# Reshaping a nanobody against cystatin-B

The target is cystatin-B from Cynoglossus semilaevis: MLCGGVNPEMPADKNIQEICDKMKSYVENHAGKKYSVFKAKTYRTQPVAGTNYFVKVHVGGEEYVHLQIFEPLTCNGGEITLSKVELTKTQLFNLYG

The binder starts as this nanobody, numbered sequentially like the target: QVQLQESGGGLVQPGGSLRLSCAASGDFSSIPISGWYRQSPGKQRELVATILKFGSESHVYSVKGRFTISRENAKNAWYLQMNSLKPEDTGVYYCHAFLLSGSSSWGQGTQVTVSS

In silico complex, binder last:
Amino acid sequence: MLCGGVNPEMPADKNIQEICDKMKSYVENHAGKKYSVFKAKTYRTQPVAGTNYFVKVHVGGEEYVHLQIFEPLTCNGGEITLSKVELTKTQLFNLYG
Amino acid sequence: QVQLQESGGGLVQPGGSLRLSCAASGDFSSIPISGWYRQSPGKQRELVATILKFGSESHVYSVKGRFTISRENAKNAWYLQMNSLKPEDTGVYYCHAFLLSGSSSWGQGTQVTVSS
């Protein structure tokens, strides 16, 4: 197990967009607004008894959000979950950190 | 059905602090997102803070780190610590749960009044 072993950033594909679409309503609720644009642009993966996805999502204009999404191994059961949302990625500094 | 009950509101002087509590009860499996909203007189309800089930916080834009949200999953409870309160923070504060179903549950609200 290498928690720091994050794979290189890659362009998003249909599978990543599907994963993001499952999380859209949670992201909107967390952000307090609806997004008419919710387009995954790039992602990284991290193997962790399943997969962590780190996805950059365009949400309109110059605004981006970063998502951390955990997909458990099928044999462990459980559901894909939204672990973290970083709002306000429009050239601004990290708000928490 | 999820039922939410707020507590901890009241009257406080500017610069003071309050801690709001929300307790969830009833028939539910999980609350992926917990939050607090507020409604000032003559305005629409606005987001204050949200917190994910796994503890990750999202900060409110309008309260700039004066408020902190926290969550105790074992108790189905979440809290809003409000520091350095200002008169513009006056309003009715509602706890909010975003459920796995995609629907929302709301408390009845607790009044916070910041008055010199």

Every structure and outcome here is computed, with a model's interface score standing in for a laboratory measurement.

## Trial 1

What does L52F/L100I do to the starting binder? Its L52, in CDR2, packs against target H30, L82, S83 and K84, while L100, in CDR3, grazes target Y26 and E79.

The variant is predicted to bind worse, and the start remains the running best. The model cannot place it reliably. Phenylalanine may be too bulky between the target's helix and strand, though either swap could be responsible.

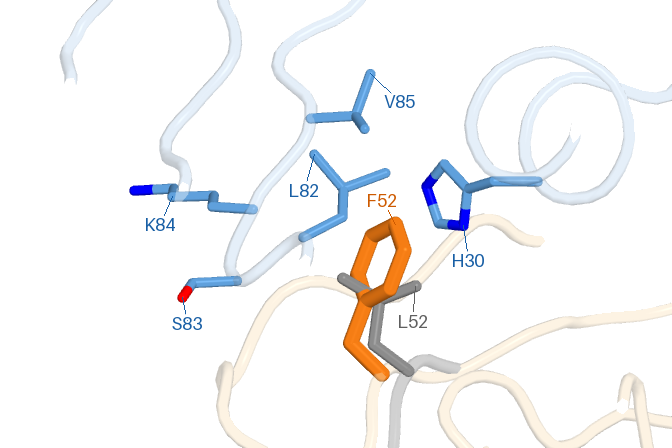
L52F beside target H30 and L82 through V85, with the old side chain gray, the new one orange and target residues blue. In every panel, a dashed line is a polar contact in that particular model; the text counts only contacts that most of the models share.

## Trial 2

How does I33V/K53Q fare? Binder I33, in CDR1, rests on Y26, N29 and H30 of the target helix; K53 has no lasting contact.

Predicted affinity increases, making this the running best. V33 keeps the same partners and Q53 stays free. Binder E57 replaces S56 against target K84, H59 reaches target L87, and Y61 hydrogen-bonds to the target H30 backbone as S58 loses its packing there. The smaller valine may let CDR2 resettle, but Q53 could also contribute.

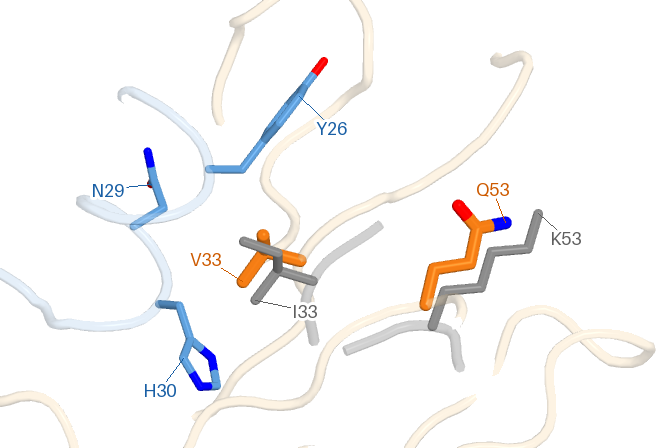
I33V/K53Q with target Y26, N29 and H30.

## Trial 3

What comes of F54G/S104D? Binder F54 leans on target T81, and S104 brushes target N29.

The pair is predicted to be harmless but no improvement, so it is left behind. G54 only skims target S83, and D104 still brushes N29. Binder L100 gains packing on target E79, while H59 leaves target L87. The ring at 54 appears dispensable.

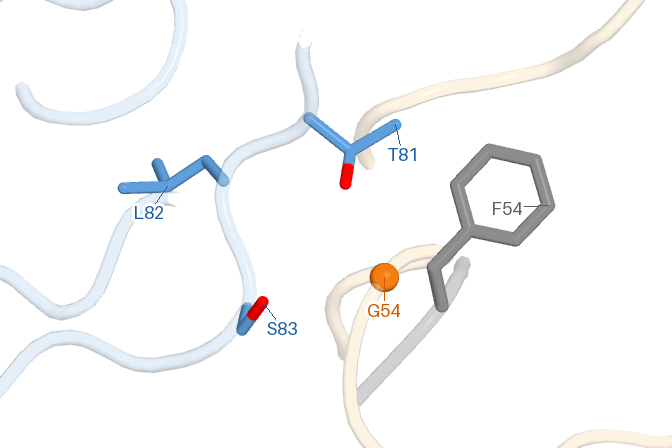
F54G with target T81, L82 and S83.

## Trial 4

What happens with V33I/F98D? Binder V33 touches target Y26, N29 and H30, and F98 lies against target S25, Y26 and N29.

This design is far less likely to bind, by the model, and has no dependable pose. Isoleucine already fitted at 33 in the starting design, so suspicion falls on F98D, which puts a small, charged group where an aromatic ring covered the helix.

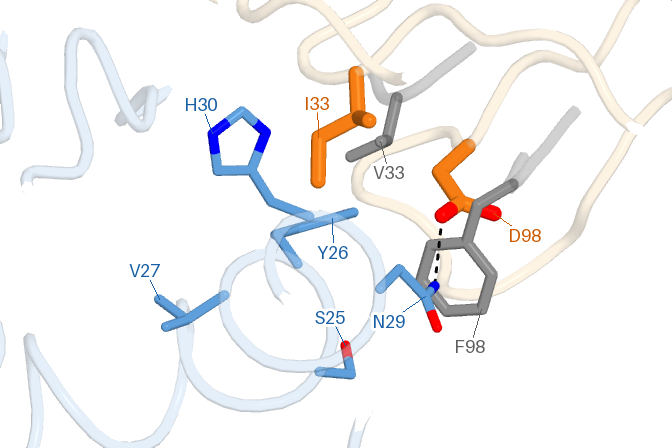
V33I/F98D near target S25, Y26, N29 and H30.

## Trial 5

Where does P32W/T50K/F54T/H59W lead? Binder P32 sits on target Y26, F54 on T81, and H59 on H30 and L87. Binder T50 packs against target H30 and hydrogen-bonds to both its side chain and backbone.

The result is far inferior by the score, with no trustworthy placement. Lysine probably cannot reproduce threonine's short-range bonds, and two tryptophans add considerable bulk, but the four effects cannot be separated.

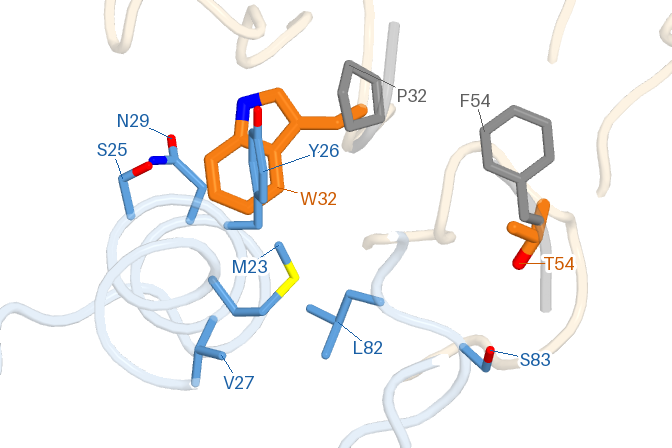
P32W and F54T, overlaid on the earlier pose, near target Y26, N29, L82 and S83.

## Trial 6

What about P32I/F54R/L100F/S104N? Binder P32 and F54 contact target Y26 and T81, respectively. Binder L100 lightly touches target Y26 and E79, and S104 does the same at N29.

Predicted affinity decreases sharply, and the pose becomes uncertain. Larger side chains at binder 32 and 100 might crowd target Y26, although no single swap is isolated.

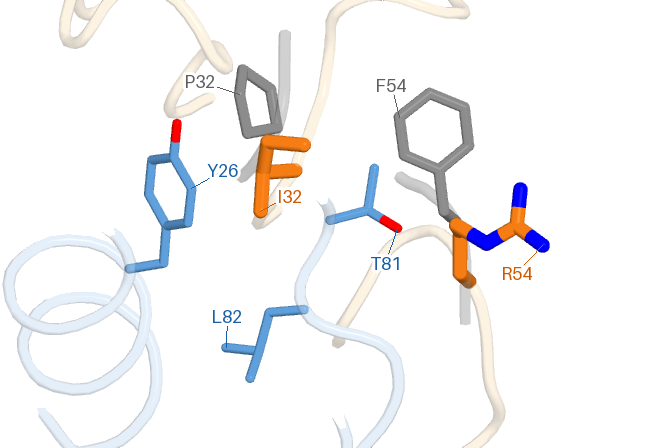
F54R and P32I with target Y26, T81 and L82.

## Trial 7

How does the binder respond to F54T/E57Q/F98W/S104H? Its F54 meets target T81, E57 meets K84, F98 covers S25, Y26 and N29, and S104 just reaches N29.

The combination is predicted to be very harmful, leaving no convincing complex. Tryptophan preserves aromatic character at 98 but may be too wide there; the other swaps cloud that inference.

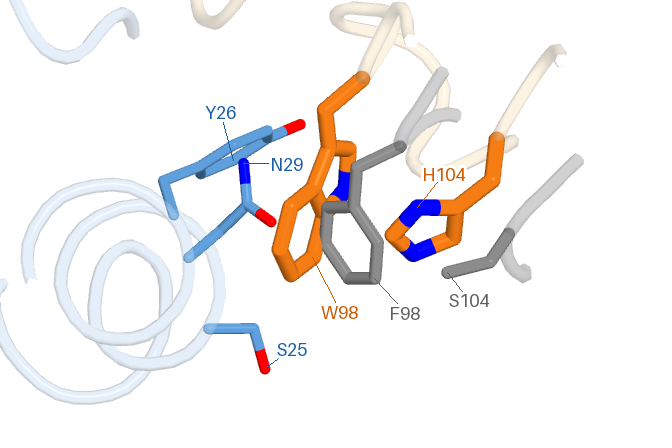
F98W and S104H beside target S25, Y26 and N29.

## Trial 8

What is the effect of L52W/L100N? Binder L52 now nestles against target H30, L82 and K84, with L100 at the fringe of target Y26 and E79.

The model predicts much worse binding and settles on no firm pose. As in trial 1, a ring at 52 may overfill the space, but both trials also remove L100.

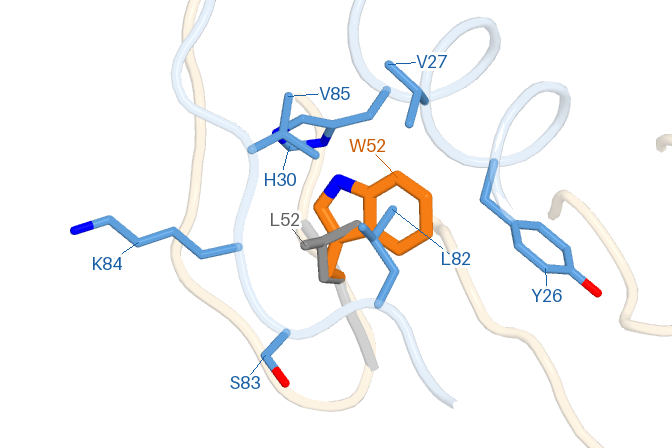
L52W, overlaid on the earlier pose, among target Y26, H30 and L82 through V85.

## Trial 9

What follows from S29R/P32A/F54G/S103R? Binder P32 packs against target Y26 and F54 against T81, while binder S29 and S103 have no stable partners.

This variant is predicted to bind far better and becomes the running best. A32 stays on target Y26, and neither arginine makes a steady contact. The binder shifts: G54 forms a backbone-to-backbone hydrogen bond with target S83, L52 reaches target V85, and S56 and S58 bond to the backbones of target V85 and H30, respectively. Binder E57, H59 and Y61 lose the contacts gained in trial 2.

Glycine may let CDR2 approach the strand more closely. Yet F54G brought no gain alongside S104D in trial 3, so the credit belongs to the combination.

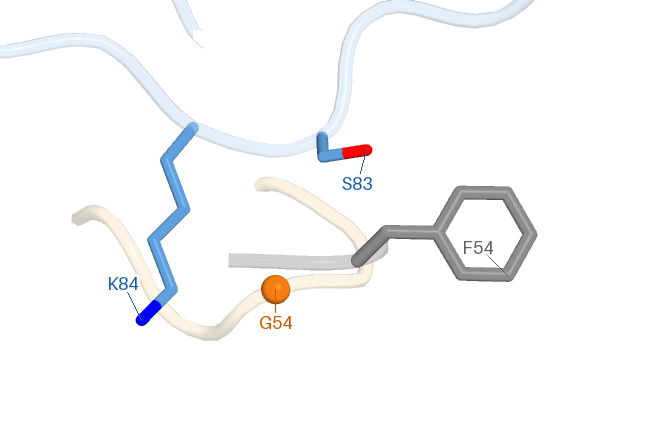
F54G by target S83 and K84, with the old binder overlaid on the new pose.

## Trial 10

What does T50Q/I51L bring? Binder T50 holds target H30 through packing and hydrogen bonds, whereas I51 hardly touches it.

Predicted affinity decreases steeply, and no reliable pose emerges. Glutamine can form hydrogen bonds, but its length may misplace them. Leucine at 51 could also alter the loop's shape.

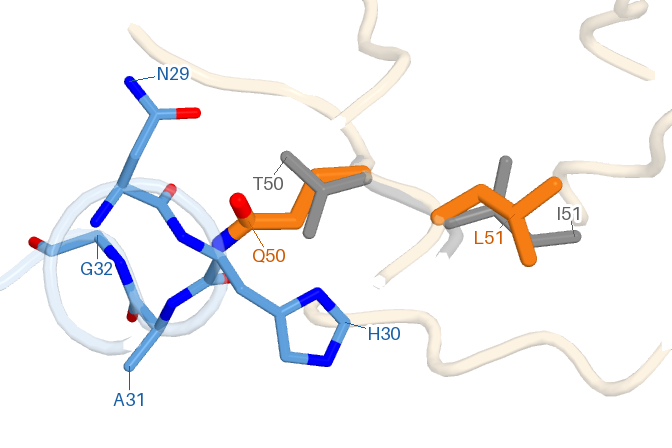
T50Q/I51L, overlaid on the earlier pose, beside target N29 through G32.

## Trial 11

How does L52D/L100R turn out? Binder L52 contacts target H30, L82, K84 and V85. By now, binder L100 packs against target Y26 and E79 and uses its backbone to hydrogen-bond to Y26.

By the model, the variant is much less likely to bind, and its position is unresolved. Target K84 and E79 offer opposite charges nearby, but that apparently does not repay the loss of two leucines' nonpolar packing.

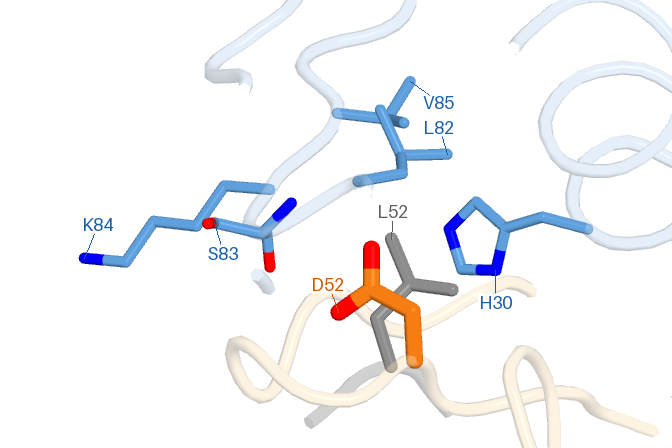
L52D, overlaid on the earlier pose, with target H30 and L82 through V85.

## Trial 12

What results from E57A/H96N? Binder E57 grazes target H30 and G97, and binder H96 grazes target N29.

The design is superior by the score and takes over as the running best. A57 still skims H30, while N96 has no persistent contact. These contacts do not explain the gain, though trimming polar groups at the rim might lower the cost of displacing water.

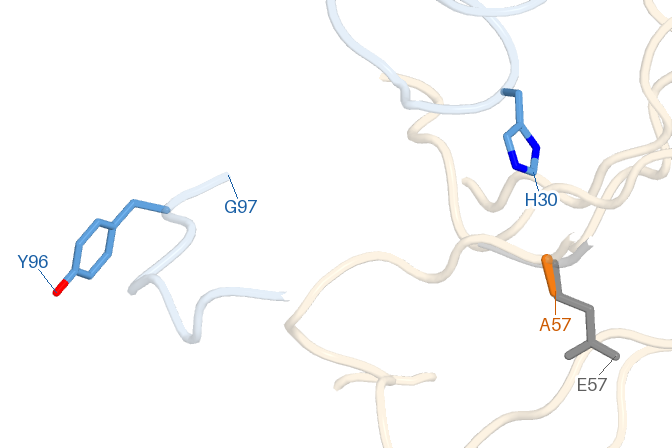
E57A with target H30, Y96 and G97.

## Trial 13

What happens under S56V/F98R? Binder S56 packs against target V85 and hydrogen-bonds to its backbone; F98 covers target S25, Y26 and N29.

These swaps are predicted to be severely harmful, and the model finds no secure fit. Valine lacks serine's hydroxyl and arginine lacks phenylalanine's ring, so the grip on both strand and helix may suffer.

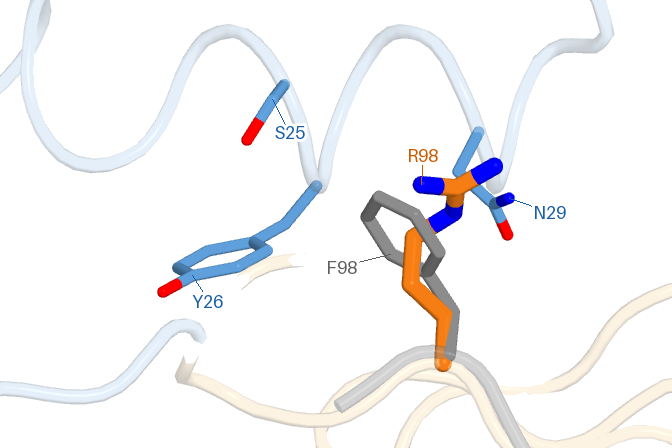
F98R, overlaid on the earlier pose, by target S25, Y26 and N29.

## Trial 14

How does I51N/L52E compare? Binder I51 is marginal at target H30, while L52 spans target H30 and L82 through V85.

It is far inferior by the score, without a credible pose. Like aspartate earlier, glutamate would put a charge among partly nonpolar neighbors, which is probably costly. A polar residue at 51 may also unsettle CDR2.

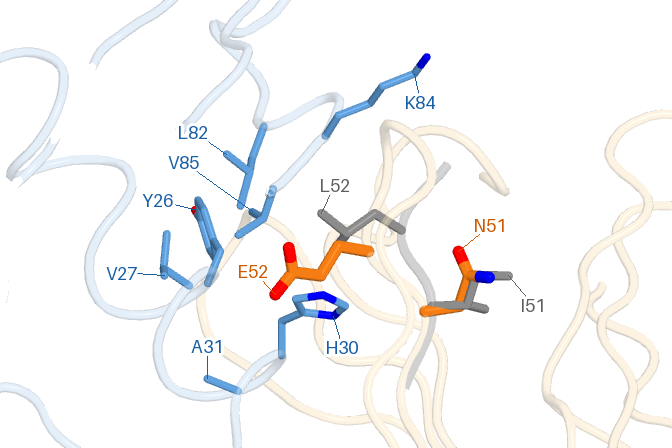
I51N/L52E, overlaid on the earlier pose, near target H30, L82, K84 and V85.

## Trial 15

What does S56P/S58R/F98W/L100I do? Binder S56 and S58 hydrogen-bond to the backbones of target V85 and H30, respectively. Binder F98 lies on target S25, Y26 and N29, and L100 on Y26 and E79.

Binding is predicted to be far worse, with the arrangement left in doubt. Losing both serine hydroxyls is a plausible cause, but F98W and L100I have also appeared in earlier setbacks.

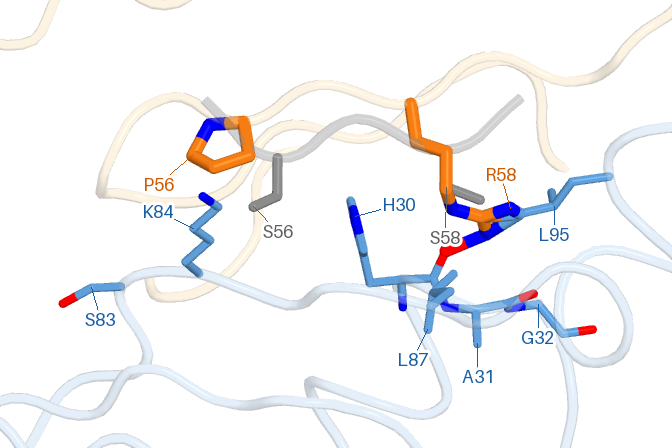
S58R and S56P near target H30, A31, S83, K84 and L87.

## Trial 16

Where does T50N/I51F leave the design? Binder T50 is hydrogen-bonded to target H30, which I51 only brushes.

Predicted affinity decreases greatly, and no pose is well supported. Asparagine's amide may not match the geometry of a hydroxyl, or the added ring at 51 may distort CDR2.

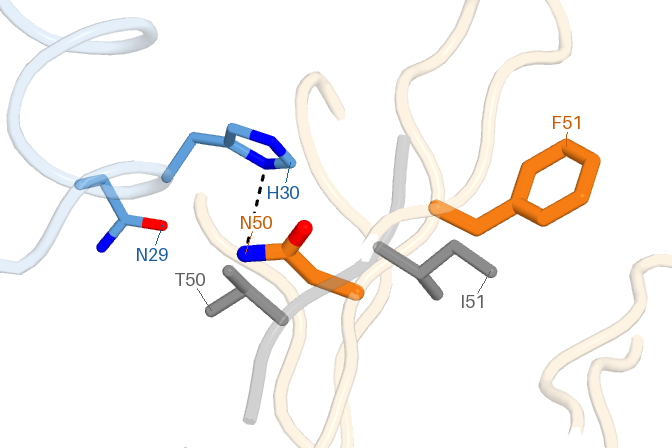
T50N/I51F with target N29 and H30.

## Trial 17

What comes of T50S/L100F? Binder T50 bonds to and packs against target H30. Binder L100 contacts target Y26 and E79, with a backbone hydrogen bond to Y26.

The variant is predicted to bind much worse. S50 retains the H30 interactions, and F100 keeps those with Y26 but loses E79. The pose moves, separating binder L52 from target V85 and breaking the bonds from G54 to target S83 and S58 to target H30. Keeping local hydrogen bonds seems insufficient; either the missing methyl or the added ring could displace CDR2.

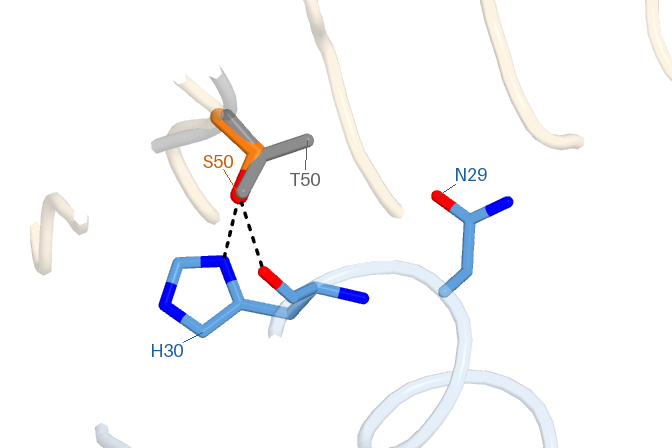
T50S beside target N29 and H30.

## What this target wants

The overall best comes from trial 12 and carries S29R/P32A/I33V/K53Q/F54G/E57A/H96N/S103R. It is predicted to bind far better than the start, with a confidently modelled interface.

Its sequence is: QVQLQESGGGLVQPGGSLRLSCAASGDFRSIAVSGWYRQSPGKQRELVATILQGGSASHVYSVKGRFTISRENAKNAWYLQMNSLKPEDTGVYYCNAFLLSGRSSWGQGTQVTVSS

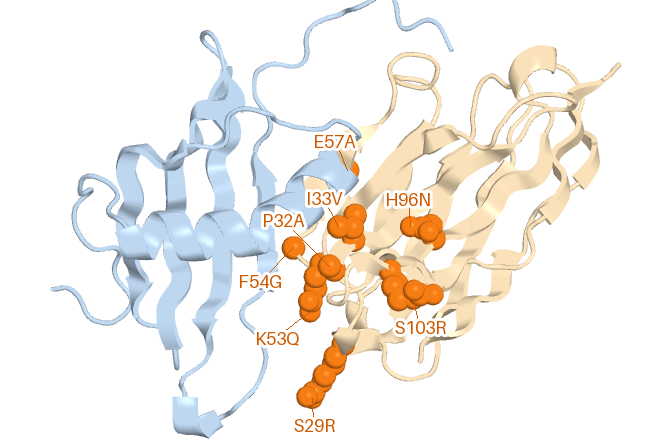
The final complex, with the target pale blue, the binder pale orange and side chains that differ from the start as orange spheres.

The predictions favor a binder that grips both the target helix around Y26, N29 and H30 and the strand from L82 to V85. On the helix, they favor compact nonpolar side chains at binder 32 and 33, phenylalanine at 98 and leucine at 100. Binder T50 and S58 supply short polar groups for target H30. Binder L52 bridges helix and strand, while G54 and S56 hydrogen-bond to the strand's backbone.

They disfavor rings or acidic groups at binder 52, charge or extra bulk at 98, and replacing T50, I51 or L100. Because swaps always came in groups, these preferences are inferences about each position.